The target is hydroxymyristoyl-ACP dehydratase from Acetobacteraceae.

Target sequence: MSDGPWTARFRVPADHPCLPGHFPGRPVVPGVVLLDHVMQAAQAAGLAGAGPGATARLPAAKFLRPVGPEEEVELTLRRTATGRLAFAGSVAGTPAFQGELA

Starting minibinder: SKSDETILYRYLRQIIILIQLIENAEVSDENKEFAKEEARFYIRKFRRVIDKFKDVDKELIEKIKKDIRELRRLLKRL

The predicted pose of the binder on its target:
């Protein structure tokens, strides 16, 4: 299997159901929502198990800058030498979050 | 409905992610505190919206309830 990279793009719309009531006056996408998108992208690329309740392990995660609603995230996934799946998200070329799935 | 179940599966996945963030030794203390704050929000949100999902798989609802109990347990450890 190729080591990658696999790429995806997504944005969280301003009317996302998880945004209302979260940090009033600061429209920030929760980190858990970003990681949910990472897991969906991994599943869509065939890199992680699919199905009801299937969730990869998350051995590492860092959040480097806030991601706003409607900001487009450029996501990359890559197999590491240990077989984990490294992910990195950026907004307009600036790193926003990174980590690994297992 | 199918739409309702999709929302609940997304909710379940997000709860599982929060559990892992809080338990993970390689996550910074700052990010763990943020995840705990998020967890409190998600627990309150579930309570407000659970009655909306009447025509969905009951096993899915019970799985979400179980993982919410685990999340509450992790929050009390502090």
């Amino acid at each position: 299997m190729s080591d990658g990279p696999w790429t995806a793009r997504f944005r969280v719309p301003a009317d996302h159901p998880c945004l209302p009531g979260h940090f009033p006056g600061r429209p920030v996408v929760p980190g858990v929502v970003l990681l949910d998108h990472v897991m969906q992208a991994a599943q869509a690329a065939g890199l992680a198990g699919a199905g009801p309740g299937a969730t990869a392990r998350l051995p590492a995660a860092k959040f480097l800058r806030p991601v706003g609603p409607e900001e487009e995230v450029e996501l990359t996934l890559r197999r590491t030498a240990t077989g984990r799946l490294a992910f990195a998200g950026s907004v307009a070329g600036t790193p926003a979050f990174q980590g690994e799935l297992a | 409905s199918k739409s309702d179940e999709t929302i609940l599966y997304r909710y379940l996945r997000q709860i599982i992610i929060l559990i892992q963030l809080i338990e993970n030794a390689e996550v910074s203390d700052e990010n763990k505190e943020f995840a705990k704050e998020e967890a409190r929000f998600y627990i309150r949100k579930f309570r407000r919206v659970i009655d909306k999902f009447k025509d969905v798989d009951k096993e899915l609802i019970e799985k979400i309830k179980k993982d919410i109990r685990e999340l509450r347990r992790l929050l009390k450890r502090l």

All structures and binding outcomes described here are a model's predictions, not measurements.

## Variant 1: Ile17Val/Asn24Gly/Tyr42Leu

With Ile17Val/Asn24Gly/Tyr42Leu, the binder greatly underperforms the starting design, our initial reference, in silico. Originally, Ile17 sits against the target's Val32, Leu35, Asp36 and Met39, Asn24 hydrogen-bonds to its Leu58 and Pro59 backbone, and Tyr42 touches its Val32. All three side chains shrink and the model cannot place the variant reliably, but no single mutation can be blamed.

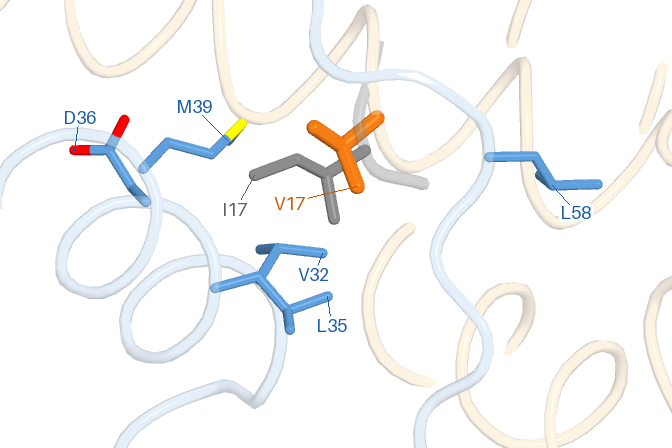
Ile17Val, with the old side chain gray, the new one orange, and target Val32, Leu35, Asp36 and Met39 blue. In every panel, a dashed line is a polar contact in that particular model; only those that persist from model to model count as bonds in the text.

## Variant 2: Gln20Val/Glu26Ser/Tyr42Met

Gln20Val/Glu26Ser/Tyr42Met brings a large predicted loss. In the reference, Gln20 hydrogen-bonds to the backbone of target Ala56 and Leu58, while the binder's Glu26 hardly reaches the surface. Valine cannot make those side-chain bonds, a possible cause, though the new pose is uncertain and the other mutations may contribute.

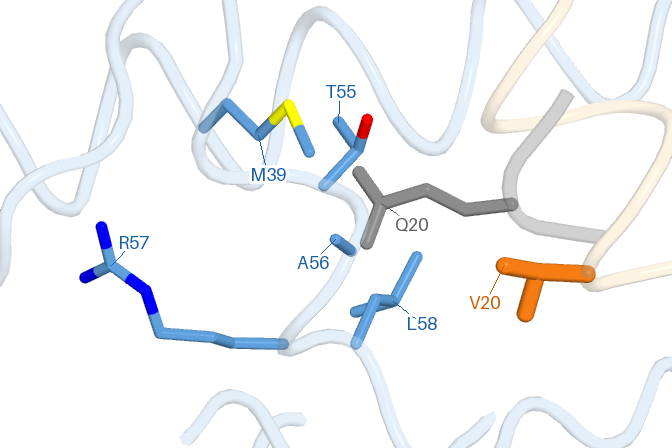
Gln20Val beside target Ala56, Arg57 and Leu58.

## Variant 3: Arg10Phe/Leu18Ile/Asn31Ser

The Arg10Phe/Leu18Ile/Asn31Ser variant is much less likely to bind, by the model. Phe10 reaches target His16, Cys18 and Val33, Ile18 keeps the contact with target Val32, and Ser31 bonds to the target's Ala61 backbone. Meanwhile, binder Tyr9 and Ile16 leave target Pro52 and Thr55, respectively. These mixed changes do not clearly explain the loss.

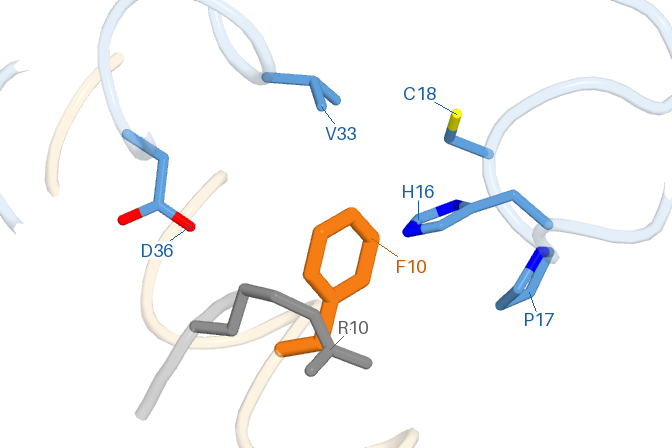
Arg10Phe near target His16, Cys18 and Val33.

## Variant 4: Glu38Met

Glu38Met is expected to reduce affinity sharply. Glu38, on the binder's second helix, hydrogen-bonds to target His22 and rests against target Pro30. Methionine offers similar length without the carboxylate, suggesting that this site needs polar chemistry, although the variant's own contacts cannot be assigned.

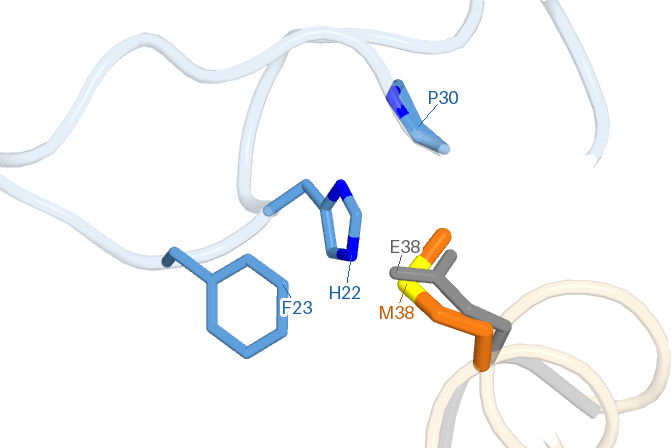
Glu38Met laid onto the reference pose, near target His22, Phe23 and Pro30.

## Variant 5: Gln14Ser

Gln14Ser underperforms by a wide margin in silico. From the binder's first helix, Gln14 touches target Val32 and hydrogen-bonds to target Asp36. Serine is also polar but is probably too short to reach that target helix, and the model finds no convincing arrangement.

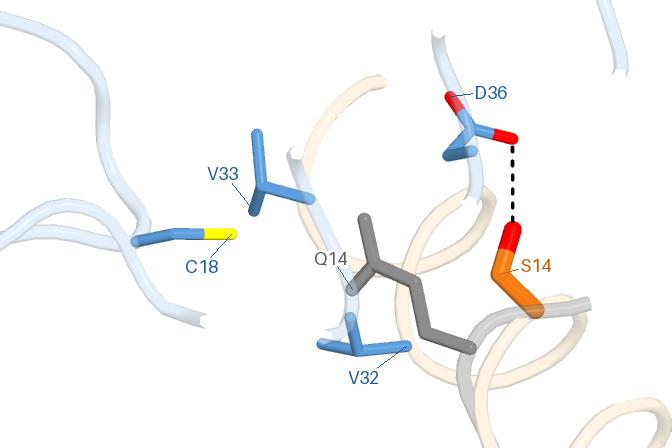
Gln14Ser opposite target Val32, Val33 and Asp36.

## Variant 6: Gln20Gly

A large predicted loss follows from Gln20Gly. The binder gives up the side chain that bonds to the target's loop backbone and lies along its Arg57 and Leu58, and its placement becomes uncertain. Glycine may also weaken the first helix.

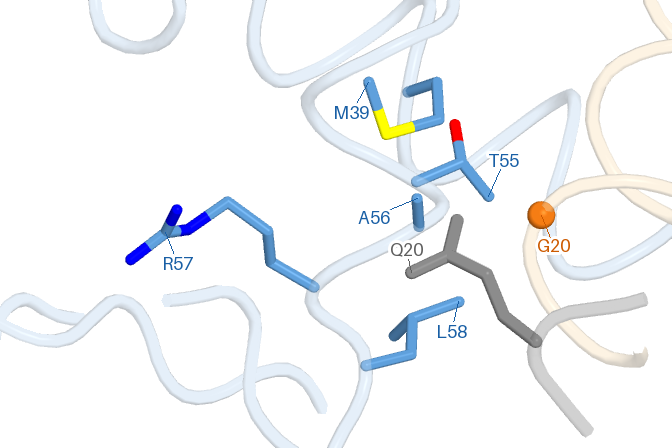
Gln20Gly next to target Ala56, Arg57 and Leu58.

## Variant 7: Asn24His

Asn24His outperforms the reference in silico and is carried forward. Asn24's hydrogen bonds to the target's Leu58 and Pro59 backbone disappear, and histidine makes no lasting contact. Instead, binder Ala25 meets target Leu58, and binder Glu26 pairs backbone to backbone with target Pro59 and Ala61. Removing asparagine may free this stretch of target to pair with the binder's loop, apparently outweighing the loss of binder Glu38's bond to target His22.

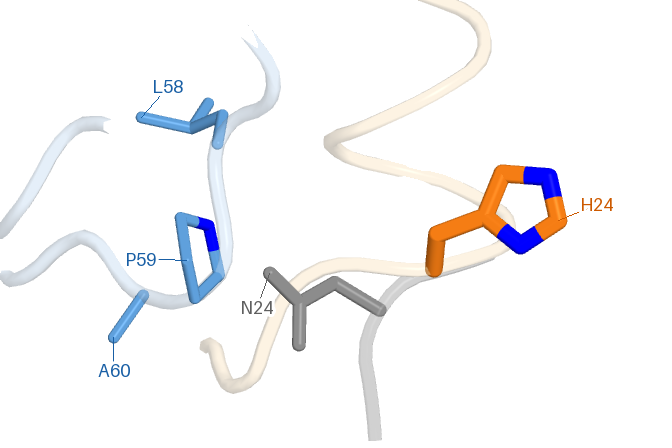
Asn24His near target Leu58, Pro59 and Ala60.

## Variant 8: Ala25Ser/Phe41Met/Tyr42Phe

Adding Ala25Ser/Phe41Met/Tyr42Phe makes binding far less likely, by the model. In the reference, Ala25 touches target Leu58, Phe41 only grazes target Pro17, Cys18 and Pro20, and Tyr42 meets target Val32. A polar serine may sit poorly against leucine, but without a trustworthy pose the cause stays unresolved.

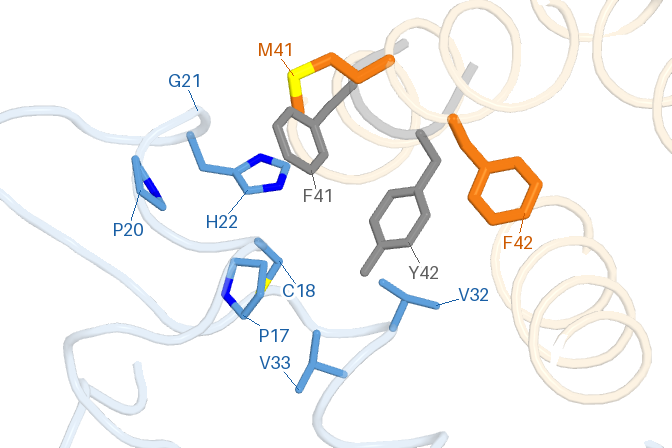
Phe41Met and Tyr42Phe near target Cys18, Pro20, His22 and Val32.

## Variant 9: Leu21Ala

Leu21Ala is expected to reduce affinity substantially. Leu21, on the binder's first helix, nestles against target Leu35 and Leu58. Alanine probably leaves this hydrophobic patch uncovered, and the model no longer settles on a binding mode.

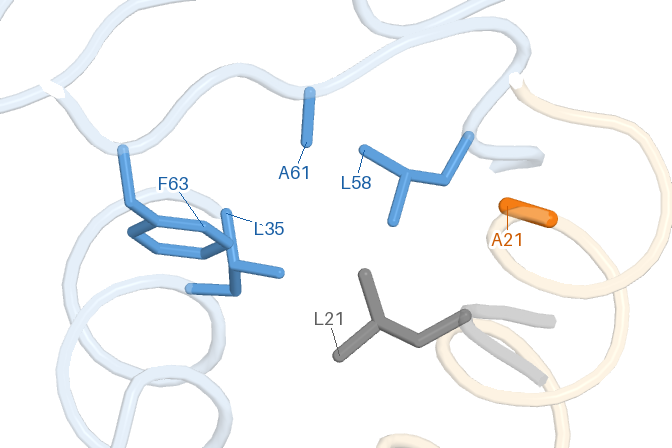
Leu21Ala laid onto the reference pose, among target Leu35, Leu58, Ala61 and Phe63.

## Variant 10: Gln20Lys

For Gln20Lys, the predicted loss is large and the pose unreliable. Lysine is long enough to reach the backbone of target Ala56 and Leu58, but its side chain only donates hydrogen bonds, whereas an amide also accepts them. Together with the valine and glycine variants, this suggests that glutamine's amide is what suits the site.

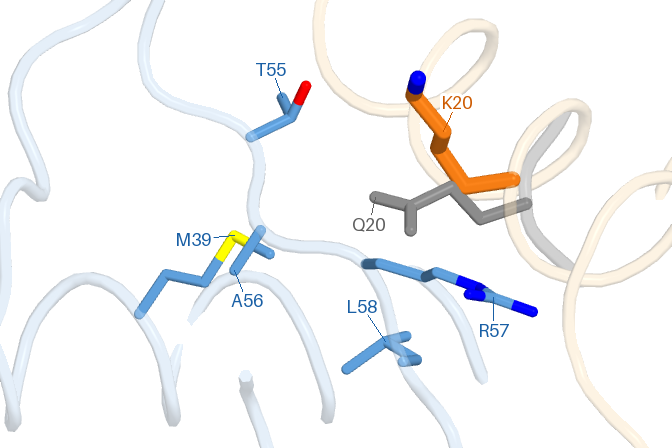
Gln20Lys alongside target Ala56, Arg57 and Leu58.

## Variant 11: Asn31Asp

Asn31Asp is expected to enhance affinity, and the variant becomes the reference. This second-helix residue keeps its contact with target Phe63 and now hydrogen-bonds to its backbone as well. A carboxylate is a strong acceptor for a backbone NH, which plausibly explains the gain. Binder Tyr42 also picks up target Cys18.

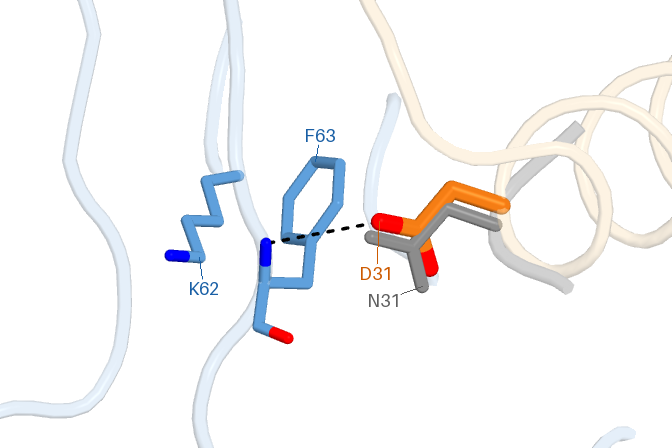
Asn31Asp beside target Lys62 and Phe63.

## Variant 12: Arg10Phe/Glu26Lys/Tyr42Phe

Arg10Phe/Glu26Lys/Tyr42Phe gives a predicted gain, and all three mutations are kept. Where Arg10 only brushed target Asp36, Phe10 lies against target His16 and Val33. Phe42 adds target Pro30 to its contacts, and Lys26 preserves the loop's backbone pairing despite the reversed charge.

Better nonpolar packing may be responsible, but no mutation is isolated. Both phenylalanines appeared earlier in variants with large predicted losses, so a combination's result need not apply to each member.

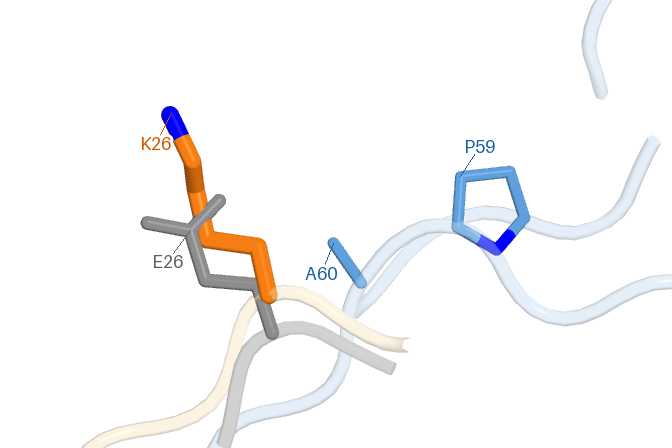
Glu26Lys next to target Pro59 and Ala60.

## Variant 13: Gln14Met

Gln14Met roughly matches the reference in silico and is not adopted. The hydrogen bond to target Asp36 goes, but methionine spreads across target Val32, Val33 and Asp36. Given serine's result, reach seems to matter more than polarity here, with packing standing in for the bond.

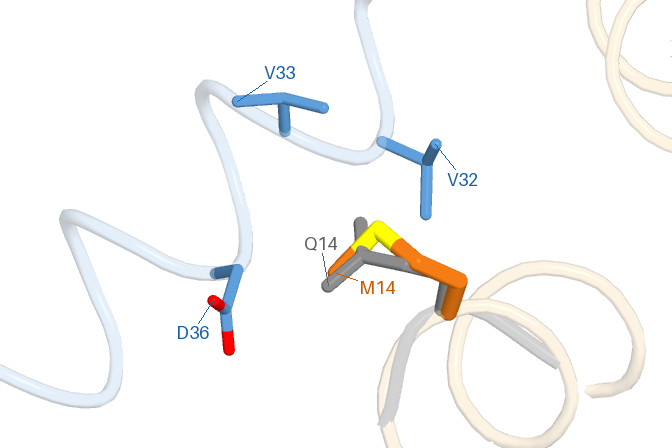
Gln14Met facing target Val32, Val33 and Asp36.

## Variant 14: Ile17Val

On its own, Ile17Val produces a large predicted loss. Valine still touches target Val32, Leu35 and Met39 but no longer reaches target Asp36 or Thr55. It is only one carbon smaller, which suggests that this central site needs to be filled closely.

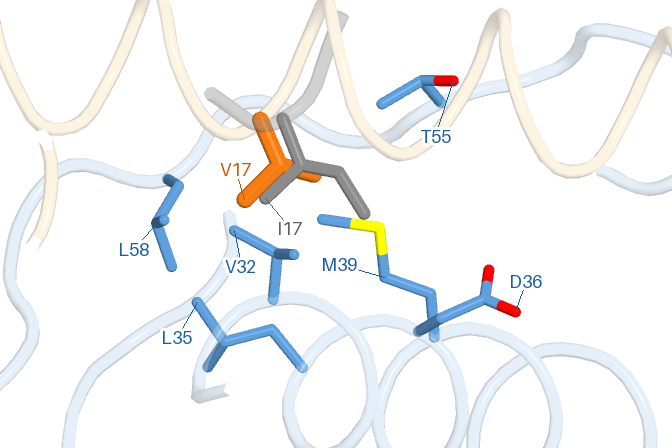
Ile17Val among target Val32, Leu35, Asp36, Met39 and Thr55.

## Variant 15: Glu38Lys

By the model, Glu38Lys makes the design far less likely to bind. In the current reference, Glu38 hydrogen-bonds to the backbone of target Gly31 and Val32, at the start of a helix. Lysine stays against target Pro30 but bonds to the target's Cys18 backbone instead. The free NH groups at a helix's start favor a negatively charged acceptor, which would explain the results for both lysine and methionine.

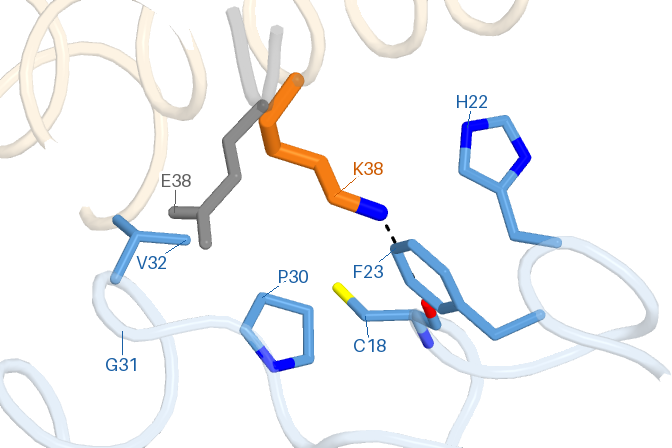
Glu38Lys near target Cys18, Pro30, Gly31 and Val32.

## Variant 16: Ile16Ala

Ile16Ala leaves expected affinity about unchanged, and the reference stands. Ile16, on the binder's first helix, leans on target Thr55, which alanine scarcely reaches. That contact appears to contribute little.

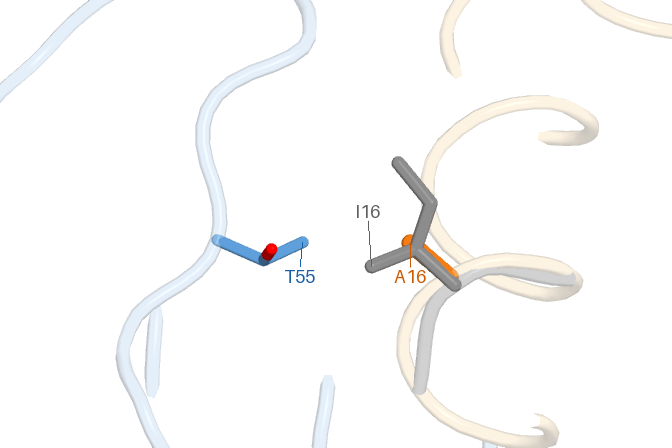
Ile16Ala beside target Thr55.

## The resulting design

The best design is variant 12, which carries Arg10Phe/Asn24His/Glu26Lys/Asn31Asp/Tyr42Phe. It far outperforms the start in silico, and its interface is predicted with confidence.

Final sequence: SKSDETILYFYLRQIIILIQLIEHAKVSDEDKEFAKEEARFFIRKFRRVIDKFKDVDKELIEKIKKDIRELRRLLKRL

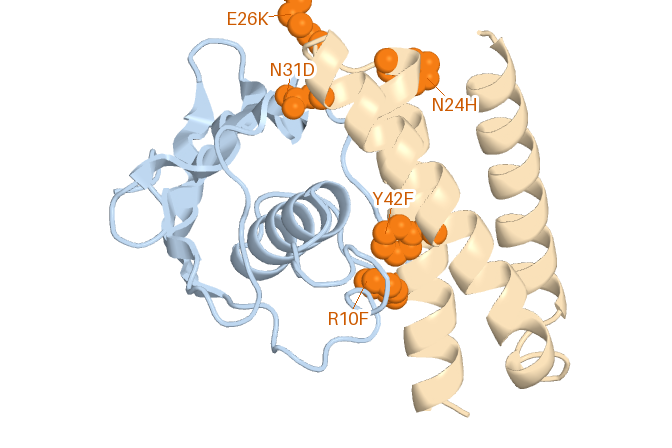
The final complex, with the target pale blue, the binder pale orange and side chains that differ from the start as orange spheres.

## What this target wants from a binder

The predictions favor a closely fitted hydrophobic center, with binder Ile17 and Leu21 covering the patch formed by target Val32, Leu35, Met39 and Leu58. Binder Phe10, Phe41 and Phe42 extend the nonpolar contact, though their individual contributions are untested.

They also favor hydrogen bonds to the target's backbone. The binder supplies an amide at position 20 for target Ala56 and Leu58, a carboxylate at 31 for target Phe63, and another at 38 for target Gly31 and Val32. Its own backbone at 26 pairs with target Pro59 and Ala61 once histidine replaces asparagine at 24.

Binder position 14 appears to need a long side chain, polar or not, while 16 tolerates alanine. The predictions argue against shortening 14, 17 or 21, replacing the amide at 20, or removing the carboxylate at 38.